# A minibinder at the surface of 4'-phosphopantetheinyl transferase

The surface this binder covers is assembled from helices, strands and loops, with aromatic and aliphatic side chains set among acidic residues and arginines. It belongs to a 4'-phosphopantetheinyl transferase from Actinomycetes.

The target sequence is: MLADLLPPGVEVTERHGPPVTVPLFADEERAVAQAVPARRAEYAAVRGCAREALSRLGVTTLAVPSAPNRAPVWPQGVVGSMTHCAGYRAAAVARAGSWAGLGIDAEPRAPLPPEVADLVLDESERAPLAELDPALCADRVLFSAKESAYKVWSPITGVWLGFEDVRVHLEDDTFVVRLLKPGLGVDELRGRWAVGDDLLVTALALPR

The starting design, a helical minibinder of 73 residues, is: MTKEEIKEKAEKYTPEEYLSMLRSVLKGNGGKLSKDAAEIFLYLAQREYEEGVLPEDEYNEAKEAIEKYLSSF

Predicted starting complex, target first:
Amino acid sequence: MLADLLPPGVEVTERHGPPVTVPLFADEERAVAQAVPARRAEYAAVRGCAREALSRLGVTTLAVPSAPNRAPVWPQGVVGSMTHCAGYRAAAVARAGSWAGLGIDAEPRAPLPPEVADLVLDESERAPLAELDPALCADRVLFSAKESAYKVWSPITGVWLGFEDVRVHLEDDTFVVRLLKPGLGVDELRGRWAVGDDLLVTALALPR
Amino acid sequence: MTKEEIKEKAEKYTPEEYLSMLRSVLKGNGGKLSKDAAEIFLYLAQREYEEGVLPEDEYNEAKEAIEKYLSSF
Repeated sequence: MLADLLPPGVEVTERHGPPVTVPLFADEERAVAQAVPARRAEYAAVRGCAREALSRLGVTTLAVPSAPNRAPVWPQGVVGSMTHCAGYRAAAVARAGSWAGLGIDAEPRAPLPPEVADLVLDESERAPLAELDPALCADRVLFSAKESAYKVWSPITGVWLGFEDVRVHLEDDTFVVRLLKPGLGVDELRGRWAVGDDLLVTALALPR
Repeated sequence: MTKEEIKEKAEKYTPEEYLSMLRSVLKGNGGKLSKDAAEIFLYLAQREYEEGVLPEDEYNEAKEAIEKYLSSF
């Protein structure tokens, strides 16, 4: 799913099904030293995806440890993003010389709980969503787009981006994130989205 | 809400939703939360801590912020 949404030069590994246990590097291990087995398994599985994608990119440093703020620490000269939901994990990586940032997000195909929708959605976003097929769960797609935008924004700016700081517009299989806050050097991010049987995905790639 | 109702609703939230909402509350943007939503998030923060997903100092910060917010109702 995600591999079809990202441009050439972005390496993507995605896996469906139960997490496959892979060994962790010592510096990756610290993030899950106290984690329950299920959380450890997902952490390791998504790091396995990242490792495969980094290998296809031709990168020899394959460890992706976690910073104190839990953000992934990519090898020098690499930008990347990771995501998981039940039964799915993926990693996307690219050369930093060509791409300023990547954002990917996978969500269950289900509507947002009303309390989440109230926090996430601006009123200007609600009316267009109401015109779409409810089976698409486009409110969740919009949430996922805001999560993908944050994954591009945060490593570049170091500044908070709240749900109220962006507006998302869905078009066919694309979306536009309008940034209401300066700091990224552009006013908009353009991405793609897809809805499968049990999950939905969003992807953003910001060129350098 | 009853404890059973909180538990049932909490199981429908994803981890990504909780982290995003928690970040919003901690940054002072959670003022749109209903009392019910805040109760659900407090339950989830405790569960994530008990399951070893959420570190103790992050749990304590979340708990204090949510409880302070709840006291305003």

Nothing here is measured experimentally; the structures and the binding effects are all computational predictions. Each candidate carries mutations chosen by a script and is compared with its parent, the best design up to that point.

## The edge by target Arg39 and Arg70

The first candidate changes Leu19 to Phe in the binder's helix 2, and its predicted affinity rises above the parent's. The starting design cannot be placed on the target with confidence, so there are no old contacts to compare. Phe19 only grazes target Arg70, which hardly explains the gain, although the larger ring may help the binder's own packing. Phe19 is carried forward.

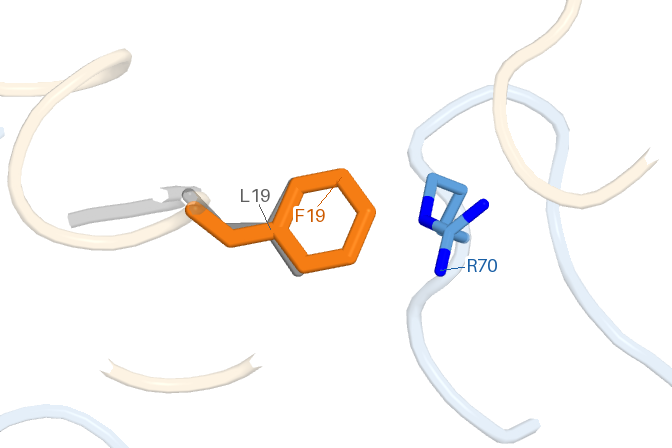
Leu19 to Phe near target Arg70, with the old side chain in gray, the new one in orange and the target in blue. In every panel, a dashed line is a polar contact in that particular model; the text follows the consensus of the predictions, so the two can differ.

Changing Glu51 to Gln, in helix 3, leaves the binder's modelled hold on the target looser than the parent's. Glu51 lies against target Val36 and Arg39, making a backbone-to-backbone hydrogen bond with the valine and a salt bridge with the arginine. With Gln51, no reliable placement emerges. Glutamine has nearly the same shape and offers the same backbone groups, so the missing negative charge is the likely cause. Glu51 stays.

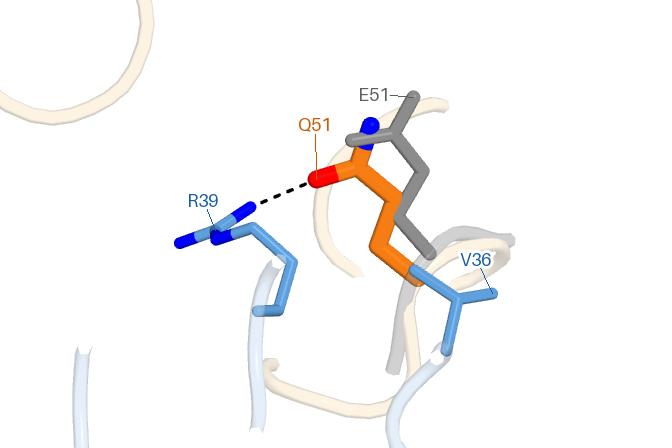
Glu51 to Gln, with target Val36 and Arg39.

## The loop leading into helix 2

With Tyr13 changed to Gln, the computed interaction is badly undermined. The tyrosine rests on target Pro113, Glu115 and Val116 and hydrogen bonds to Glu115, whereas the glutamine candidate has no dependable position on the target. Proline and valine make a good seat for an aromatic ring, and a flexible polar amide probably cannot cover them as well. The parent is retained.

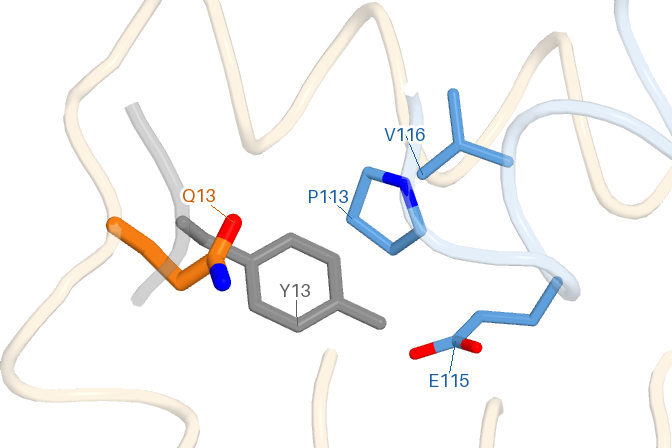
Tyr13 to Gln, laid onto the parent's pose, with target Pro113, Glu115 and Val116.

The next candidate pairs Tyr13 to Phe with Lys27 to Asn, and the predicted effect on binding is strongly favorable. Phe13 still covers target Pro113 and Val116 but gives up the hydrogen bond to Glu115. In helix 2, Asn27 meets target Trp160 as the lysine did. Around target Glu115, binder Lys9 gains a salt bridge, binder Ala37 loses contact, and binder Asp36 brings its own negative charge close.

Set beside the glutamine result, this suggests that position 13 needs the ring and can spare the hydroxyl. The gain cannot be assigned to either mutation alone, and both pass into the new parent.

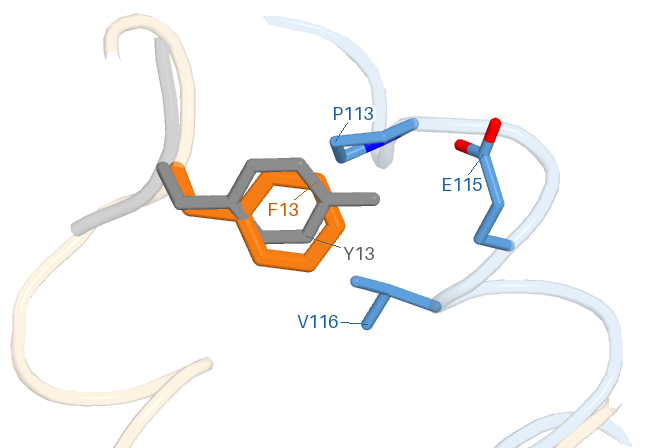
Tyr13 to Phe beside target Pro113, Glu115 and Val116.

As for Thr14 to Gln, the binder is expected to end up binding far worse. Both side chains touch target Pro108, and the differences appear in helix 2. Binder Glu16 leaves target Phe143 for a hydrogen bond to Thr83 and a salt bridge to Lys151. Binder Glu17 comes away from target Pro113 and Val116, while binder Met21 reaches target Leu119. A threonine just ahead of a helix often caps its first turn, so the mutation may disturb how helix 2 is seated, at a cost the new contacts do not repay. Thr14 is kept.

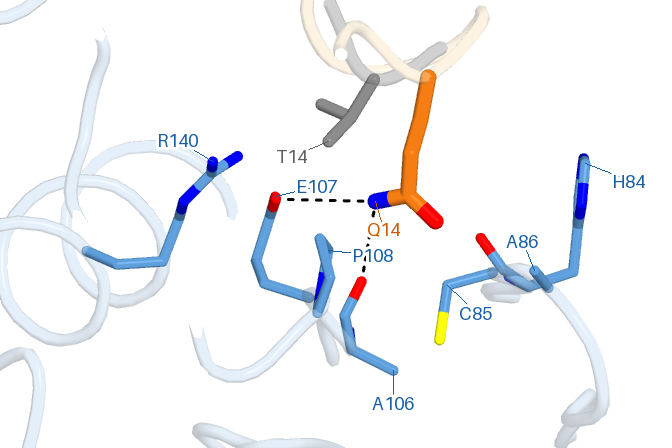
Thr14 to Gln, with target residues including His84, Glu107, Pro108 and Arg140.

## Helix 2 and the loop beyond it

If Ser24 is mutated to Met, binding is predicted to improve. The serine, in helix 2, contacts only target Trp160, while methionine reaches Leu119 and Phe163 as well. Its long, flexible, nonpolar side chain seems to fill a hydrophobic space that serine leaves open. Met24 joins the parent.

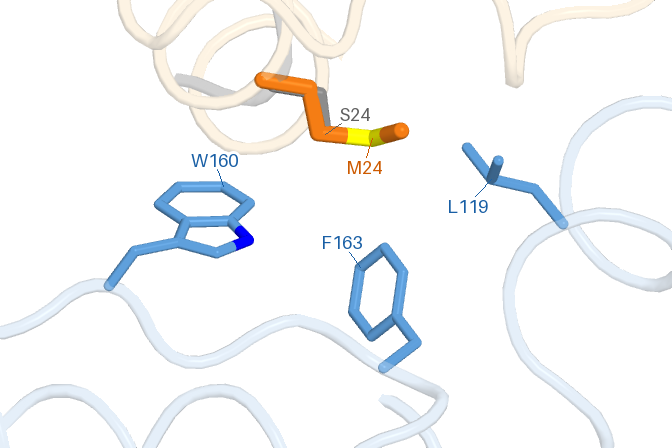
Ser24 to Met among target Leu119, Trp160 and Phe163.

For a candidate combining Glu16 to Arg, Glu17 to Val, Lys32 to Ile and Glu58 to Arg, the computed affinity sinks far below the parent's. Position 16 keeps its contact with target Phe143 and no longer sets an acid beside Asp105 and Glu107, but the arginine now approaches another positive charge, target Lys151. Val17 retains target Val116 and Phe143 while losing Pro113 and the salt bridge to Arg140.

Ile32 trades a salt bridge with target Glu164 for contact with Leu119. Arg58, in helix 4, gives up the bridge to target Arg70 and merely brushes Pro68 and Asn69. The loss of these charge pairs plausibly explains the drop, though no single mutation can be blamed. None is kept.

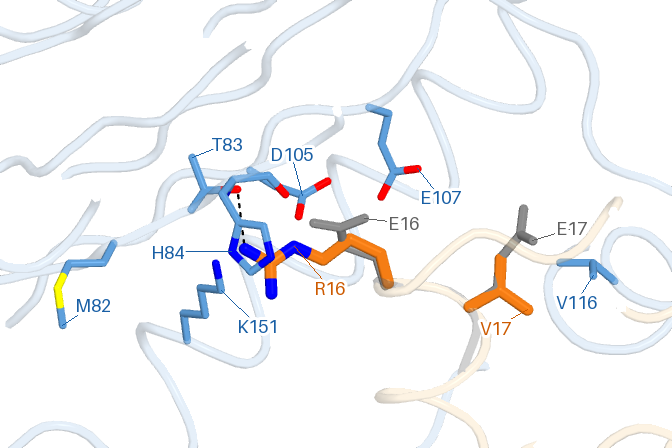
Glu16 to Arg and Glu17 to Val, with target residues including Asp105, Glu107, Val116 and Lys151.

Leu33 to Phe leaves the predicted hold on the target about as it was. Either residue leans on target Leu119 from the loop after helix 2, and the extra bulk of the ring finds no new partner. The parent keeps its leucine.

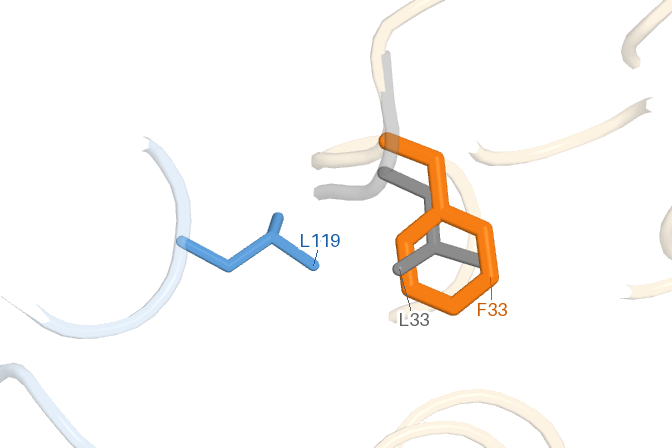
Leu33 to Phe next to target Leu119.

When Lys9 to Arg, Thr14 to Val, Leu22 to Phe and Leu33 to Phe come together, the modelled interaction is severely undermined. In the parent, Lys9 pairs with target Glu115, Thr14 touches target Pro108, Leu22 skims target Arg70 and Leu33 meets target Leu119. The candidate's placement is too uncertain to read contacts from. Phe33 is tolerated alone, so suspicion falls on the other mutations or the combination. Valine lacks the hydroxyl needed for a helix cap, which would fit the result for Gln14, but that effect is not isolated here. The set is discarded.

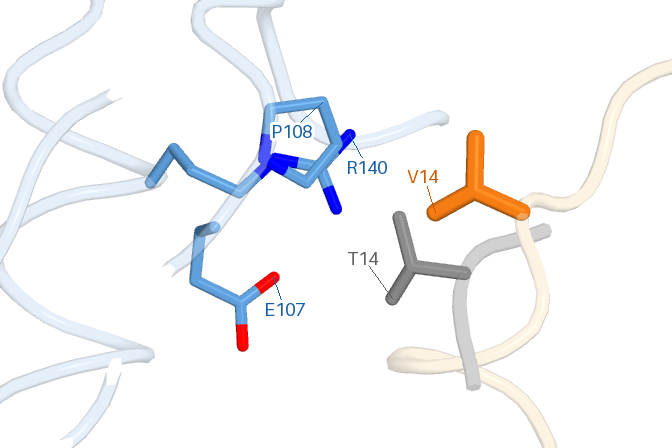
Thr14 to Val, with target Glu107, Pro108 and Arg140.

The joint effect of Ser20 to Glu, Met24 to Ala, Asn27 to Lys and Asn29 to Asp on predicted binding is strongly detrimental. In the parent, all four positions face target aromatics: Ser20 lies on Phe143 and Phe163, Met24 spans Trp160 and Phe163 along with Leu119, Asn27 rests on Trp160, and Asn29 just reaches it. This candidate also fails to settle into a credible complex. Alanine presumably empties the space methionine fills, and new charges may be costly so near these rings, but the contributions cannot be separated. The parent stands.

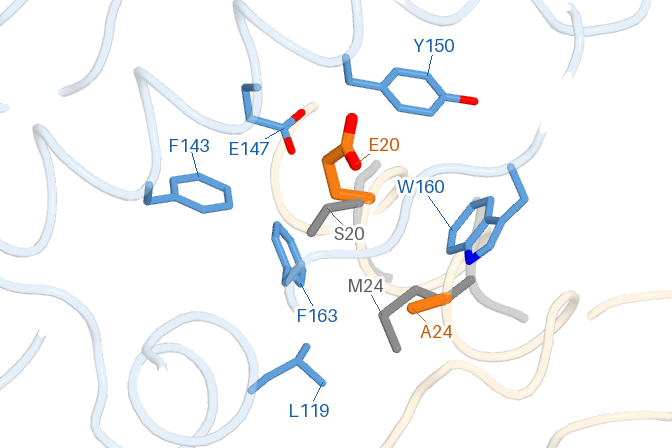
Ser20 to Glu and Met24 to Ala, laid onto the parent's pose, with target Leu119, Phe143, Glu147, Tyr150, Trp160 and Phe163.

With Leu33 changed to Pro, the binder ends up binding far worse in the model. Proline still contacts target Leu119, but the contacts along helix 2 change. Binder Glu16 loses its packing against target Glu107 and Phe143, and binder Glu17 leaves target Pro113. In exchange, binder Pro15 meets target His84, binder Ser20 hydrogen bonds to target Glu147, and binder Met21 meets target Val116. Since leucine and phenylalanine both serve here, the likely trouble is proline's constrained backbone reshaping the loop and moving the helix. The mutation is dropped.

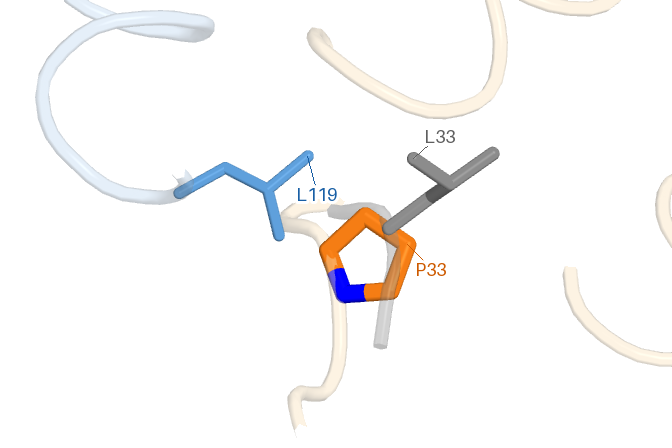
Leu33 to Pro beside target Leu119.

## The acidic start of helix 2 and the flanking loops

If Glu17 to Asp and Leu33 to Phe are introduced together, binding is expected to weaken greatly. Phe33 keeps the contact with target Leu119. Asp17 holds on to target Phe143 but loses Pro113, Val116 and the Arg140 salt bridge, landing near the acidic Asp105, Glu107 and Glu147.

The whole binder shifts. Among other changes, its Phe13 reaches target Leu112, its Lys12 makes a backbone hydrogen bond to target Arg140, and its Thr14 leaves target Pro108. Because Phe33 alone is neutral, the shorter acid is implicated, probably because in this setting it exchanges a charge pair for repulsion. The parent is unchanged.

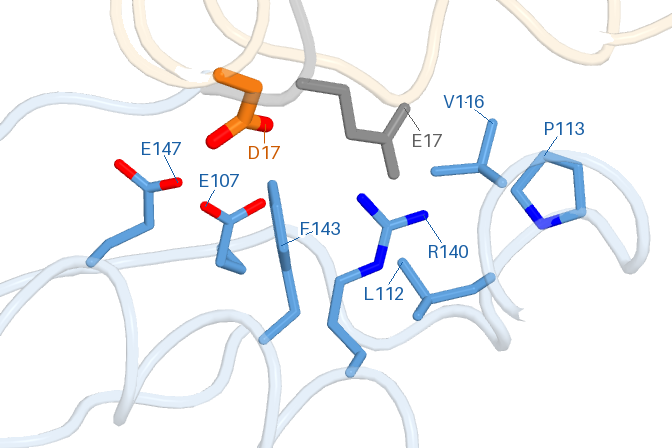
Glu17 to Asp, with target residues including Glu107, Pro113, Val116, Arg140, Phe143 and Glu147.

For Glu16 to Asp, the predicted affinity stays roughly level with the parent's. Both acids touch target Phe143 and sit near Asp105 and Glu107. The aspartate no longer packs against target Glu107, and it also lies near Glu147. Shortening the side chain apparently does nothing to resolve the charge mismatch, and Glu16 remains.

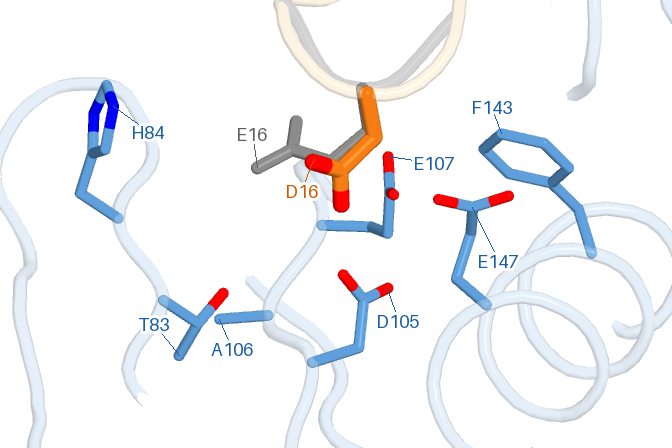
Glu16 to Asp, with target residues including Asp105, Glu107, Phe143 and Glu147.

Together, Pro15 to Asp, Asn29 to Glu, Leu33 to Phe and Ala45 to Leu leave the computed hold on the target tighter. Pro15 has no consistent partner, whereas Asp15 hydrogen bonds to target His84. Where Asn29 scarcely reaches target Trp160, the longer Glu29 lies against it and forms a hydrogen bond, presumably with the indole NH. Phe33 stays on target Leu119, now joined by binder Met21. Position 45, in helix 3, makes no lasting target contact with either side chain. The new hydrogen bonds are a reasonable explanation, but the credit belongs to the set, and all four mutations are carried forward.

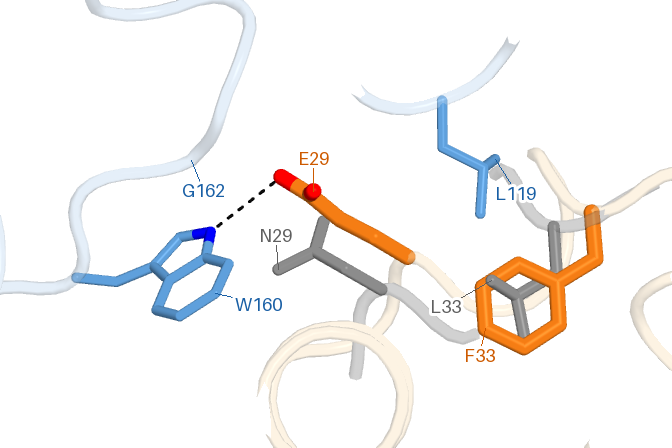
Asn29 to Glu and Leu33 to Phe, with target Leu119, Trp160 and Gly162.

With Glu17 to Asp and Val53 to Ala, the predicted interaction is essentially undisturbed. This time Asp17 keeps target Val116 and the Arg140 salt bridge, although it loses Pro113 and Phe143 and comes near Glu107. Val53 rests on target Arg39, while the smaller Ala53 makes only glancing contact with Arg39 and Arg70. Binder Thr14 gains a hydrogen bond to target Arg140, and binder Asp15 loses its bond to target His84. The contrast with the earlier Asp17 candidate suggests that the shorter acid is tolerable where it can still reach the arginine. With no gain, neither mutation is adopted.

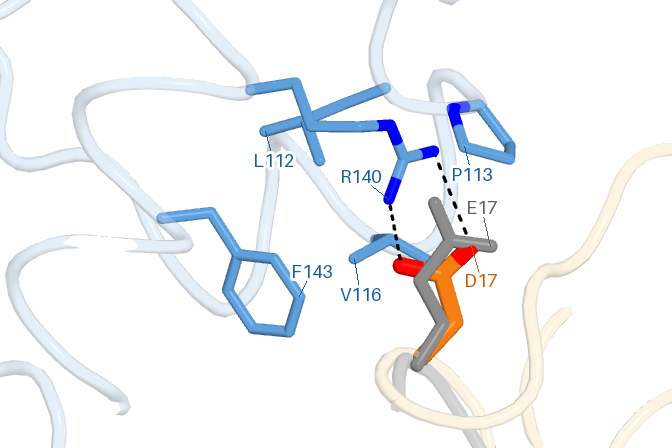
Glu17 to Asp, with target Leu112, Pro113, Val116, Arg140 and Phe143.

## The interface as a whole

The best design differs from the start by Phe13, Asp15, Phe19, Met24, Asn27, Glu29, Phe33 and Leu45. It is predicted to bind far better than the starting design, and its interface is modelled with confidence.

Its sequence is: MTKEEIKEKAEKFTDEEYFSMLRMVLNGEGGKFSKDAAEIFLYLLQREYEEGVLPEDEYNEAKEAIEKYLSSF

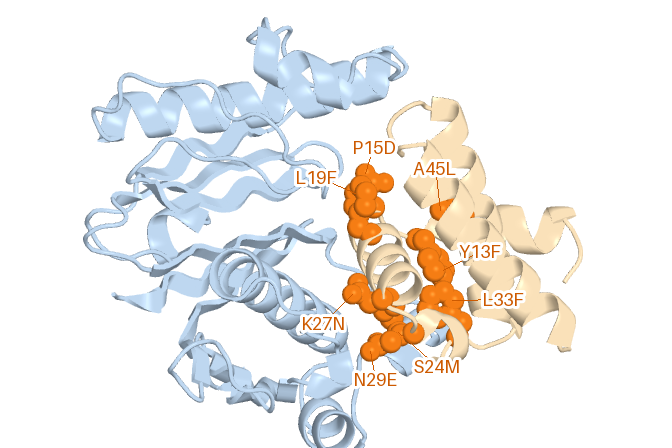
The final complex, with the target in pale blue, the binder in pale orange and the side chains that differ from the start as orange spheres.

The predictions favor nonpolar cover for two patches on this target. Its Pro113 and Val116 suit an aromatic ring at binder position 13, and its Leu119, Trp160 and Phe163 suit a long hydrophobic side chain such as methionine at position 24. Leucine or phenylalanine at position 33 serves about equally well against target Leu119.

Around these patches, the predictions favor complementary charges. The clearest case is binder Glu51 with target Arg39, followed by an acid at position 17 that can reach target Arg140. Binder Lys9, Lys32 and Glu58 pair with target Glu115, Glu164 and Arg70 respectively, and binder Asp15 and Glu29 hydrogen bond to target His84 and Trp160, though none of these is tested alone.

The predictions also favor keeping threonine at position 14, and they count against glutamine at 13 and proline at 33. Combinations that strip away salt bridges, or that shrink Met24 while adding charges beside the target's aromatics, are likewise predicted to bind much worse. The binder's loops deserve particular care, since a mutation there can keep its own contact and still appear to unseat helix 2.